# Reading a minibinder's interface with a Sulfuriferula dehydrogenase

The target is an FAD/FMN-containing dehydrogenase from Sulfuriferula, possibly a single domain of it: MKISSLFISLFAGLTLNVAAAADLLKTGDELPKLTLTDQFDKAGAIPTATKLIVFMADPTAGRMIVSYIDSKSSAWLAQKHAVILSDIHKMPAMMKLFAFPELRSKFYSIILGREEADLAMFPHQKSCATVLATQANTITTIQYACSEKELSVQMEAH

The starting design is a helical minibinder of 92 residues: PTRAELVAELQEARDELKAANDRLYQLIPDGHKPEFQRIQEELTDEEADAVLAALSGEDPDAVSPARIEQLIAKLRRLEGQLRELTARIEAQ

Predicted complex (target, then binder):
Amino acid sequence: MKISSLFISLFAGLTLNVAAAADLLKTGDELPKLTLTDQFDKAGAIPTATKLIVFMADPTAGRMIVSYIDSKSSAWLAQKHAVILSDIHKMPAMMKLFAFPELRSKFYSIILGREEADLAMFPHQKSCATVLATQANTITTIQYACSEKELSVQMEAH
Amino acid sequence: PTRAELVAELQEARDELKAANDRLYQLIPDGHKPEFQRIQEELTDEEADAVLAALSGEDPDAVSPARIEQLIAKLRRLEGQLRELTARIEAQ
Repeated sequence: MKISSLFISLFAGLTLNVAAAADLLKTGDELPKLTLTDQFDKAGAIPTATKLIVFMADPTAGRMIVSYIDSKSSAWLAQKHAVILSDIHKMPAMMKLFAFPELRSKFYSIILGREEADLAMFPHQKSCATVLATQANTITTIQYACSEKELSVQMEAH
Repeated sequence: PTRAELVAELQEARDELKAANDRLYQLIPDGHKPEFQRIQEELTDEEADAVLAALSGEDPDAVSPARIEQLIAKLRRLEGQLRELTARIEAQ
């Protein structure tokens, strides 16, 4: 009497080469809890009362945002409940060394993504600022400003 | 030297390196661009972050005085390399 034990070993070998698609923030999402620092090495978080987020991911976006915000005041930023984010993870080391005195001359905080993952969830378009409107810790709109005029219109609308 | 004196010297070394870099950038022909890039790449992200941490003053213990002295020496060596490349370009 031969008992054939057929053990079907399901090899659930998950060999998925799925590049984890970055889950980009979209309207209706809650804002991420950031544990980053600003250009002064001070803790940077997005306050729950935030109404606007301005994000830069390349030098052209950065120059546009800085040029616009430099013309404002601390009272203006506070009234807008605005937070400024910059992804610098691609910035070469020597360029960071040269840029930081200028960043530290600003009257406002810029929260920095220093590592690839830090601000990877924020959507962006080349050479454009990303403008996120938020309410009650939730993203309500996402816009792109590809000129200082567009940035002004989008920030003044909120 | 005191920590404050080291931080001031580090700031000066950073400023002088930037000036040398900016001068070379204005002058550099395409044929020398790879050598310029190789000099710039000798600074690591860790070294740049350490310089910035020491200059920020937010945590005075983040970077030791001995490390600040090493960073000053590194920045001055890179400045010397940029100035030497500038001199070679100007001699052509």

The binder sits against a helical stretch of the target, where Ala93, Met94, Leu97, Phe98, Phe100 and Pro101 offer a nonpolar surface. The target's Lys96 and Arg104 add positive charge, and its Asp41 adds negative charge. All structures here are generated by a model, and the effects on binding are predicted from them, not measured.

Each mutant is compared with the template, the best design so far. Residues belong to the binder unless marked as the target's.

## 1. Position 45

What does tryptophan do in place of Asp45? This aspartate, in helix 3, forms a salt bridge with target Lys96.

The mutant is far less likely to bind, by the model, which cannot place it reliably on the target. Losing the charge pair may be responsible, as may the bulk of the ring.

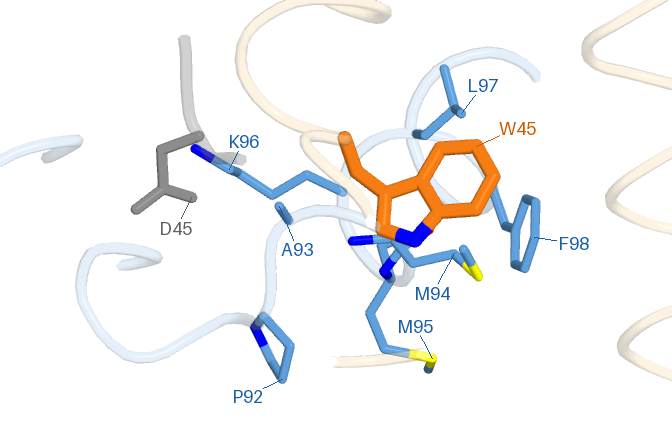
Tryptophan in place of Asp45, laid onto the template's pose near target Lys96, with the old side chain gray, the new one orange and target residues blue. Only one of the repeated predictions is pictured each time, with dashes for its possible hydrogen bonds; the text counts only contacts that most of the models share.

## 2. Positions 52 and 56

How does helix 3 take tryptophan in place of Leu52 and aspartate in place of Ser56? The leucine packs against target Leu97, Phe100 and Arg104, and its backbone hydrogen-bonds to that arginine. The serine hydrogen-bonds to target Asp41.

The pair is expected to make little difference. Trp52 touches target Phe100 and Arg104 but not Leu97, and Asp56 rests against the same arginine. Both hydrogen bonds go, as does a salt bridge from Asp49 to target Lys96, so gains may simply offset losses.

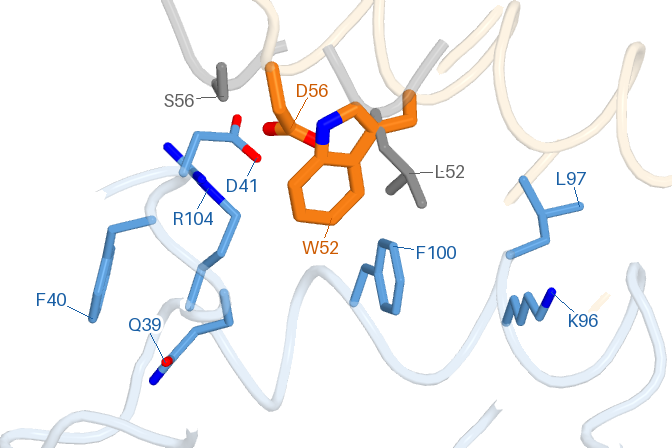
Tryptophan in place of Leu52 and aspartate in place of Ser56, with target Asp41, Leu97, Phe100 and Arg104.

## 3. Position 52

What about tyrosine in place of Leu52, between target Leu97, Phe100 and Arg104?

By the model, binding is about as likely as before. Tyr52 packs against target Phe100 and Arg104 and hydrogen-bonds to the latter. Both it and Leu75 lose touch with target Leu97, and the Asp49 salt bridge goes, which suggests an even trade.

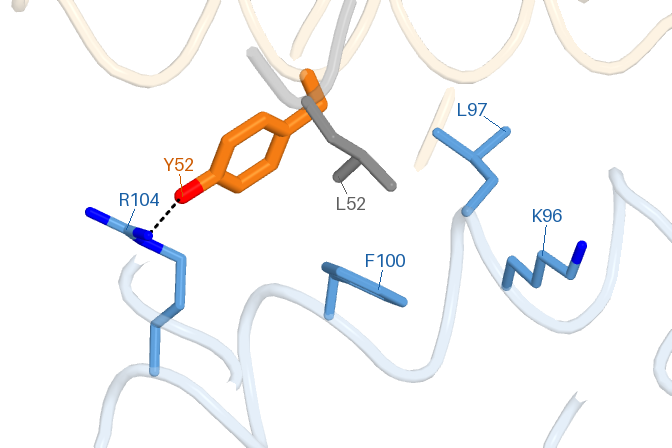
Tyrosine in place of Leu52, with target Leu97, Phe100 and Arg104.

## 4. Position 52

Does charge matter here, with lysine in place of Leu52? The leucine lies against both nonpolar side chains and target Arg104.

This is expected neither to help nor to hurt. Lys52 forms a salt bridge with target Asp41 and packs on Phe100, but approaches the positive target Arg114, and Asp49 loses its bridge. Attraction and repulsion may roughly cancel.

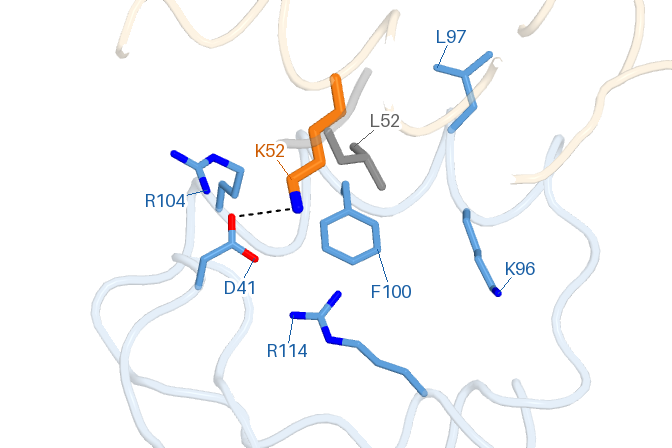
Lysine in place of Leu52, with target Asp41, Phe100, Arg104 and Arg114.

## 5. Position 52

What happens with tryptophan in place of Leu52 alone, removing the side chain that touches target Leu97, Phe100 and Arg104?

The predicted chance of binding hardly moves. The ring lies against target Phe100, Pro101 and Arg104. Glu58 pairs with that arginine but nears the negative target Asp41, and the Asp49 bridge is lost. Position 52 seems to tolerate bulk without profiting from it.

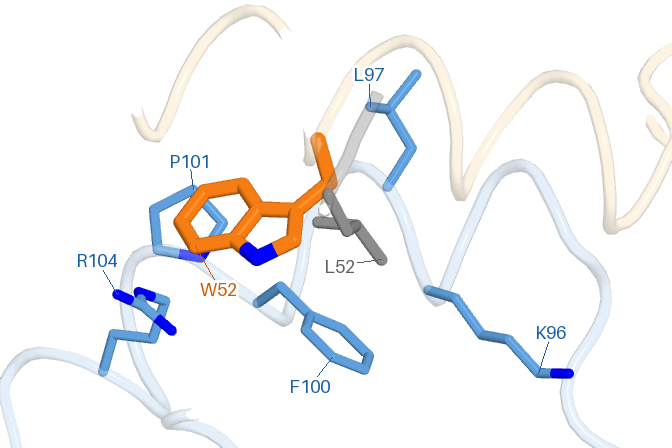
Tryptophan in place of Leu52, with target Phe100, Pro101 and Arg104.

## 6. Positions 17 and 49

What follows from phenylalanine in place of Leu17 and glutamate in place of Asp49? Leu17, in helix 1, packs against target Phe98, while Asp49, in helix 3, pairs with target Lys96.

The mutant is about as likely to bind as the template, by the model. Phe17 reaches target Met94 and Leu97 as well as Phe98, and Glu49 bridges to target Lys96 and Arg114. Asn21 gains target Met94, while Leu75 loses target Leu97. The added contacts do not explain the flat result.

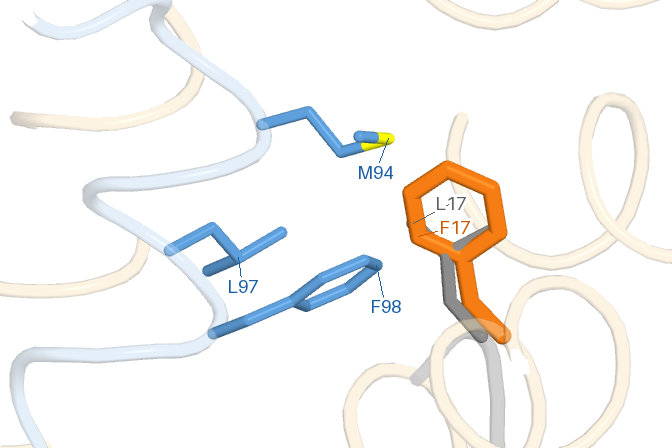
Phenylalanine in place of Leu17, with target Met94, Leu97 and Phe98.

## 7. Position 43

How does tyrosine fare in place of Leu43? This loop residue packs against target Ala93, Met94 and Leu97.

The mutation is expected to hurt. Tyr43 touches the same residues, but Leu75 loses target Leu97. The larger, more rigid side chain may disturb the neighboring packing.

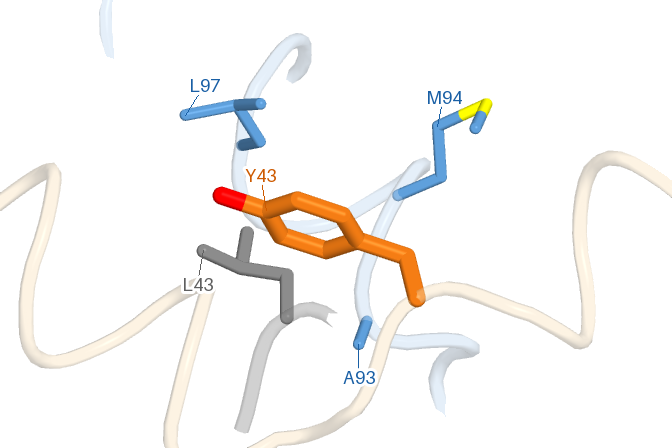
Tyrosine in place of Leu43, with target Ala93, Met94 and Leu97.

## 8. Positions 21 and 44

What comes of isoleucine in place of Asn21 and phenylalanine in place of Thr44? Asn21, in helix 1, lies against target Phe98, and Thr44, in a loop, only grazes target Ala93.

Together they are expected to hurt badly, and no dependable pose emerges. With no contacts to inspect and neither mutation tested alone, the cause stays open.

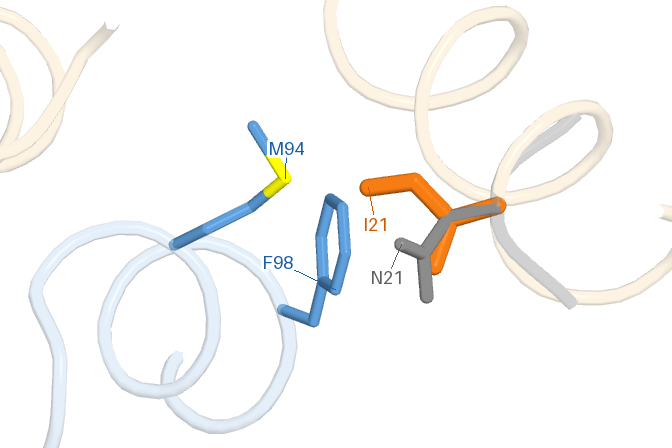
Isoleucine in place of Asn21, laid onto the template's pose, with target Met94 and Phe98.

## 9. Positions 14 and 52

What is the effect of tyrosine in place of Arg14 and glutamate in place of Leu52? Arg14, in helix 1, hydrogen-bonds to the backbone of target Leu97 and Phe98 and packs on Leu97 and Pro101. Leu52 touches target Leu97, Phe100 and Arg104.

By the model, this mutant is more likely to bind, and it becomes the template. The pose shifts. Tyr14 keeps the hydrogen bond to target Leu97 and packs on Leu97 and Phe98, while Glu52 forms a salt bridge with target Arg104. Gln40 gains target Met95, Leu43 and Leu75 leave target Leu97, and the Asp49 bridge goes.

A ring plausibly suits the nonpolar patch, and an acid suits the arginine, but neither mutation can be credited alone.

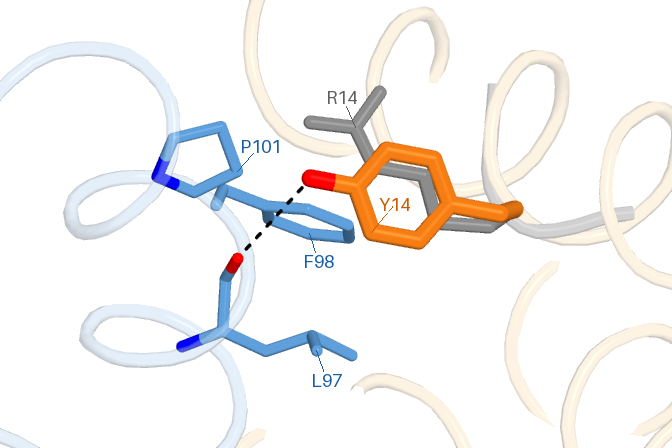
Tyrosine in place of Arg14, the old binder laid onto the new pose, with target Leu97, Phe98 and Pro101.

## 10. Position 33

Does aspartate in place of Lys33 matter? This lysine, in the loop after helix 1, has no lasting contact with the target.

The mutation is expected to help, and it is carried forward. Asp33 makes no stable contact either, but the backbone of Pro29 gains a hydrogen bond to target Arg63, while Gln40 loses target Met95. The effect looks indirect: the loop may settle differently, or its more negative charge may suit the nearby target Arg63 and Lys126.

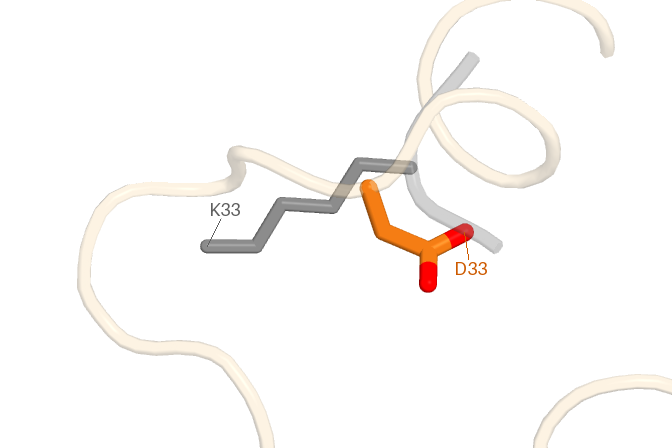
Aspartate in place of Lys33, with no target residue close enough to draw.

## 11. Position 30

What does glycine do in place of Asp30? In the current template, this loop aspartate forms a salt bridge with target Lys126.

Binding becomes far less likely, by the model. Gly30 holds no lasting contact, and Pro29 loses its hydrogen bond to target Arg63. The aspartate probably helps fasten the loop to the target.

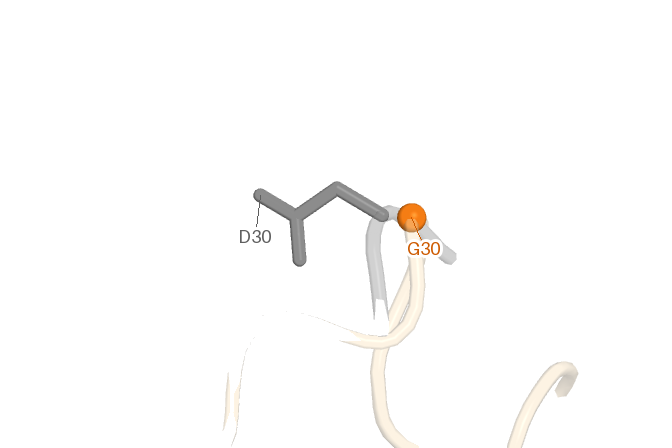
Glycine in place of Asp30, the old binder laid onto the new pose, with no target residue close enough to draw.

## 12. Positions 30 and 40

How about isoleucine in place of Asp30 and phenylalanine in place of Gln40? Asp30 pairs with target Lys126, and Gln40, in helix 2, packs against target Pro92 and Met94.

The combination is expected to hurt greatly. Ile30 finds no stable partner, Pro29 releases target Arg63, and Leu78 leaves target Met94. Phe40 adds target Met95, and Ala48 gains target Ala93. Given the glycine mutant, losing Asp30 could explain the drop, though Phe40 may contribute.

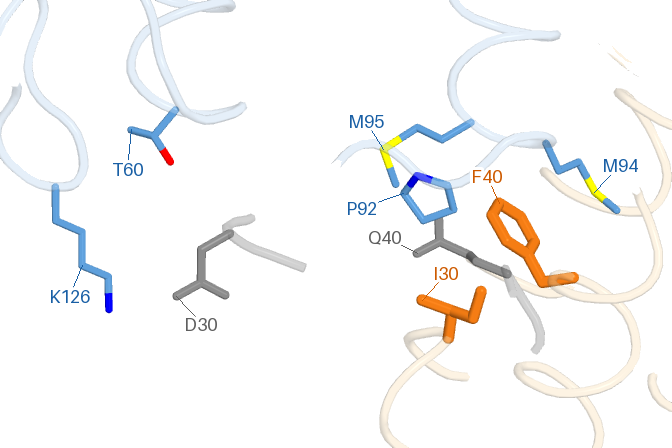
Phenylalanine in place of Gln40 and isoleucine in place of Asp30, with target Thr60, Pro92, Met94, Met95 and Lys126.

## 13. Position 28

What changes with tyrosine in place of Ile28, a loop residue without a regular target partner?

The model finds binding about equally likely. Tyr28 has no regular partner either. Asp30 gains hydrogen bonds to target Thr60 but approaches the negative target Asp58, perhaps leaving no net benefit.

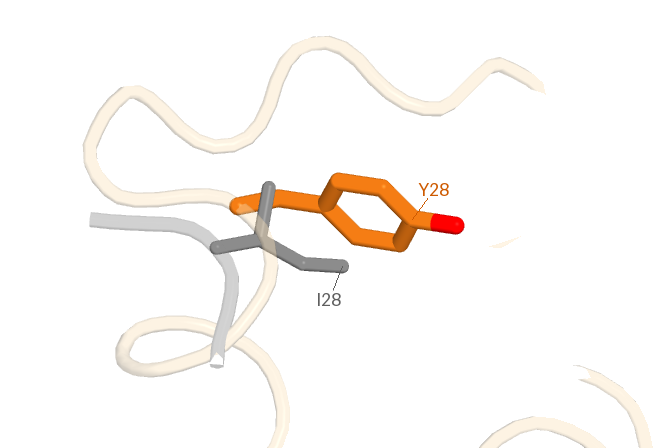
Tyrosine in place of Ile28, with no target residue close enough to draw.

## 14. Position 32

How does the loop respond to aspartate in place of His32, which just brushes target Lys126?

The mutant is more likely to bind, by the model, and becomes the template. Asp32 forms a salt bridge with target Lys126. Asp30 packs against that lysine and hydrogen-bonds to target Thr60, despite nearing Asp58. Turning a glancing contact into a charge pair probably accounts for the gain.

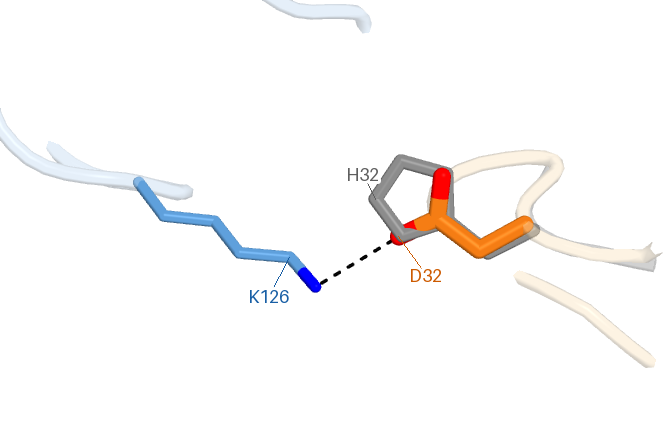
Aspartate in place of His32, with target Lys126.

## 15. Position 40

What does isoleucine offer in place of Gln40, which rests on target Pro92 and Met94?

It is expected to hurt. Ile40 keeps those contacts and adds target Met95, so the contacts do not explain the loss. Like phenylalanine earlier, it makes the position nonpolar and reaches further without a predicted benefit.

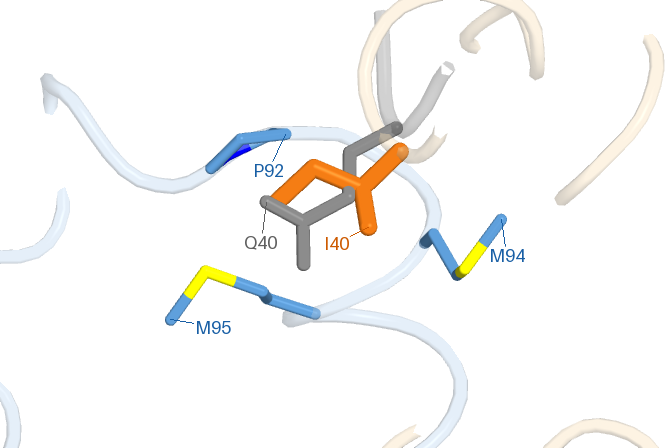
Isoleucine in place of Gln40, with target Pro92, Met94 and Met95.

## 16. Position 17

What happens with tryptophan in place of Leu17, which now packs against target Met94 and Phe98?

By the model, the mutant is much less likely to bind. Trp17 adds target Leu97, but Tyr14 loses its hydrogen bond to that residue, and Asp45 loses its bridge to target Lys96. Phenylalanine was tolerated on an earlier template, alongside Glu49, so the larger ring or the shifted pose may leave too little room.

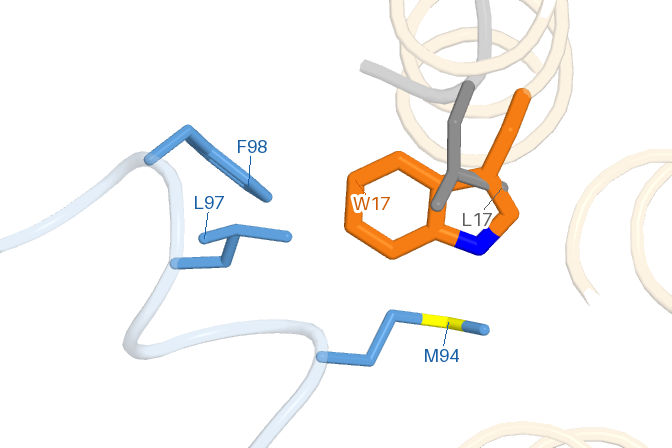
Tryptophan in place of Leu17, with target Met94, Leu97 and Phe98.

## What this target wants

The best design is mutant 14, which carries Tyr14, Asp32, Asp33 and Glu52: PTRAELVAELQEAYDELKAANDRLYQLIPDGDDPEFQRIQEELTDEEADAVEAALSGEDPDAVSPARIEQLIAKLRRLEGQLRELTARIEAQ

By the model, it is far more likely to bind than the starting design, and its interface is predicted with confidence.

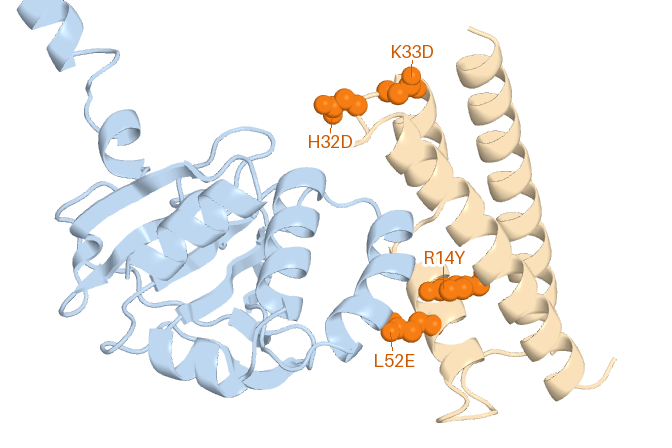
The whole final complex, with the target pale blue, the binder pale orange and the side chains that differ from the start as orange spheres.

The predictions favor a close-fitting cover over target Met94, Leu97 and Phe98. Leu17, Leu43, Ala48, Val51 and Leu78 supply small to medium nonpolar side chains, and Tyr14 adds a ring and a hydrogen bond to the target's backbone. Lys18 and Asn21 lie against target Phe98, Tyr25 against target Pro59 and Met95, and Gln40 against target Pro92 and Met94.

Around this patch, they favor acids facing the target's positive charges: Asp45 with Lys96, Asp32 with Lys126, and Glu52 with Arg104, although position 52 accepts varied side chains and its glutamate arrived together with Tyr14. The loop after helix 1 does best with aspartate at 30 and 33 too, with Asp30 hydrogen-bonding to target Thr60 and Ser127, and the Pro29 backbone to target Arg63.

They disfavor removing the acid at 30, tryptophan at 17 or 45, tyrosine at 43, isoleucine at 40, and Ile21 combined with Phe44. On this surface, matching charges and preserving the fit are expected to help more than adding bulk.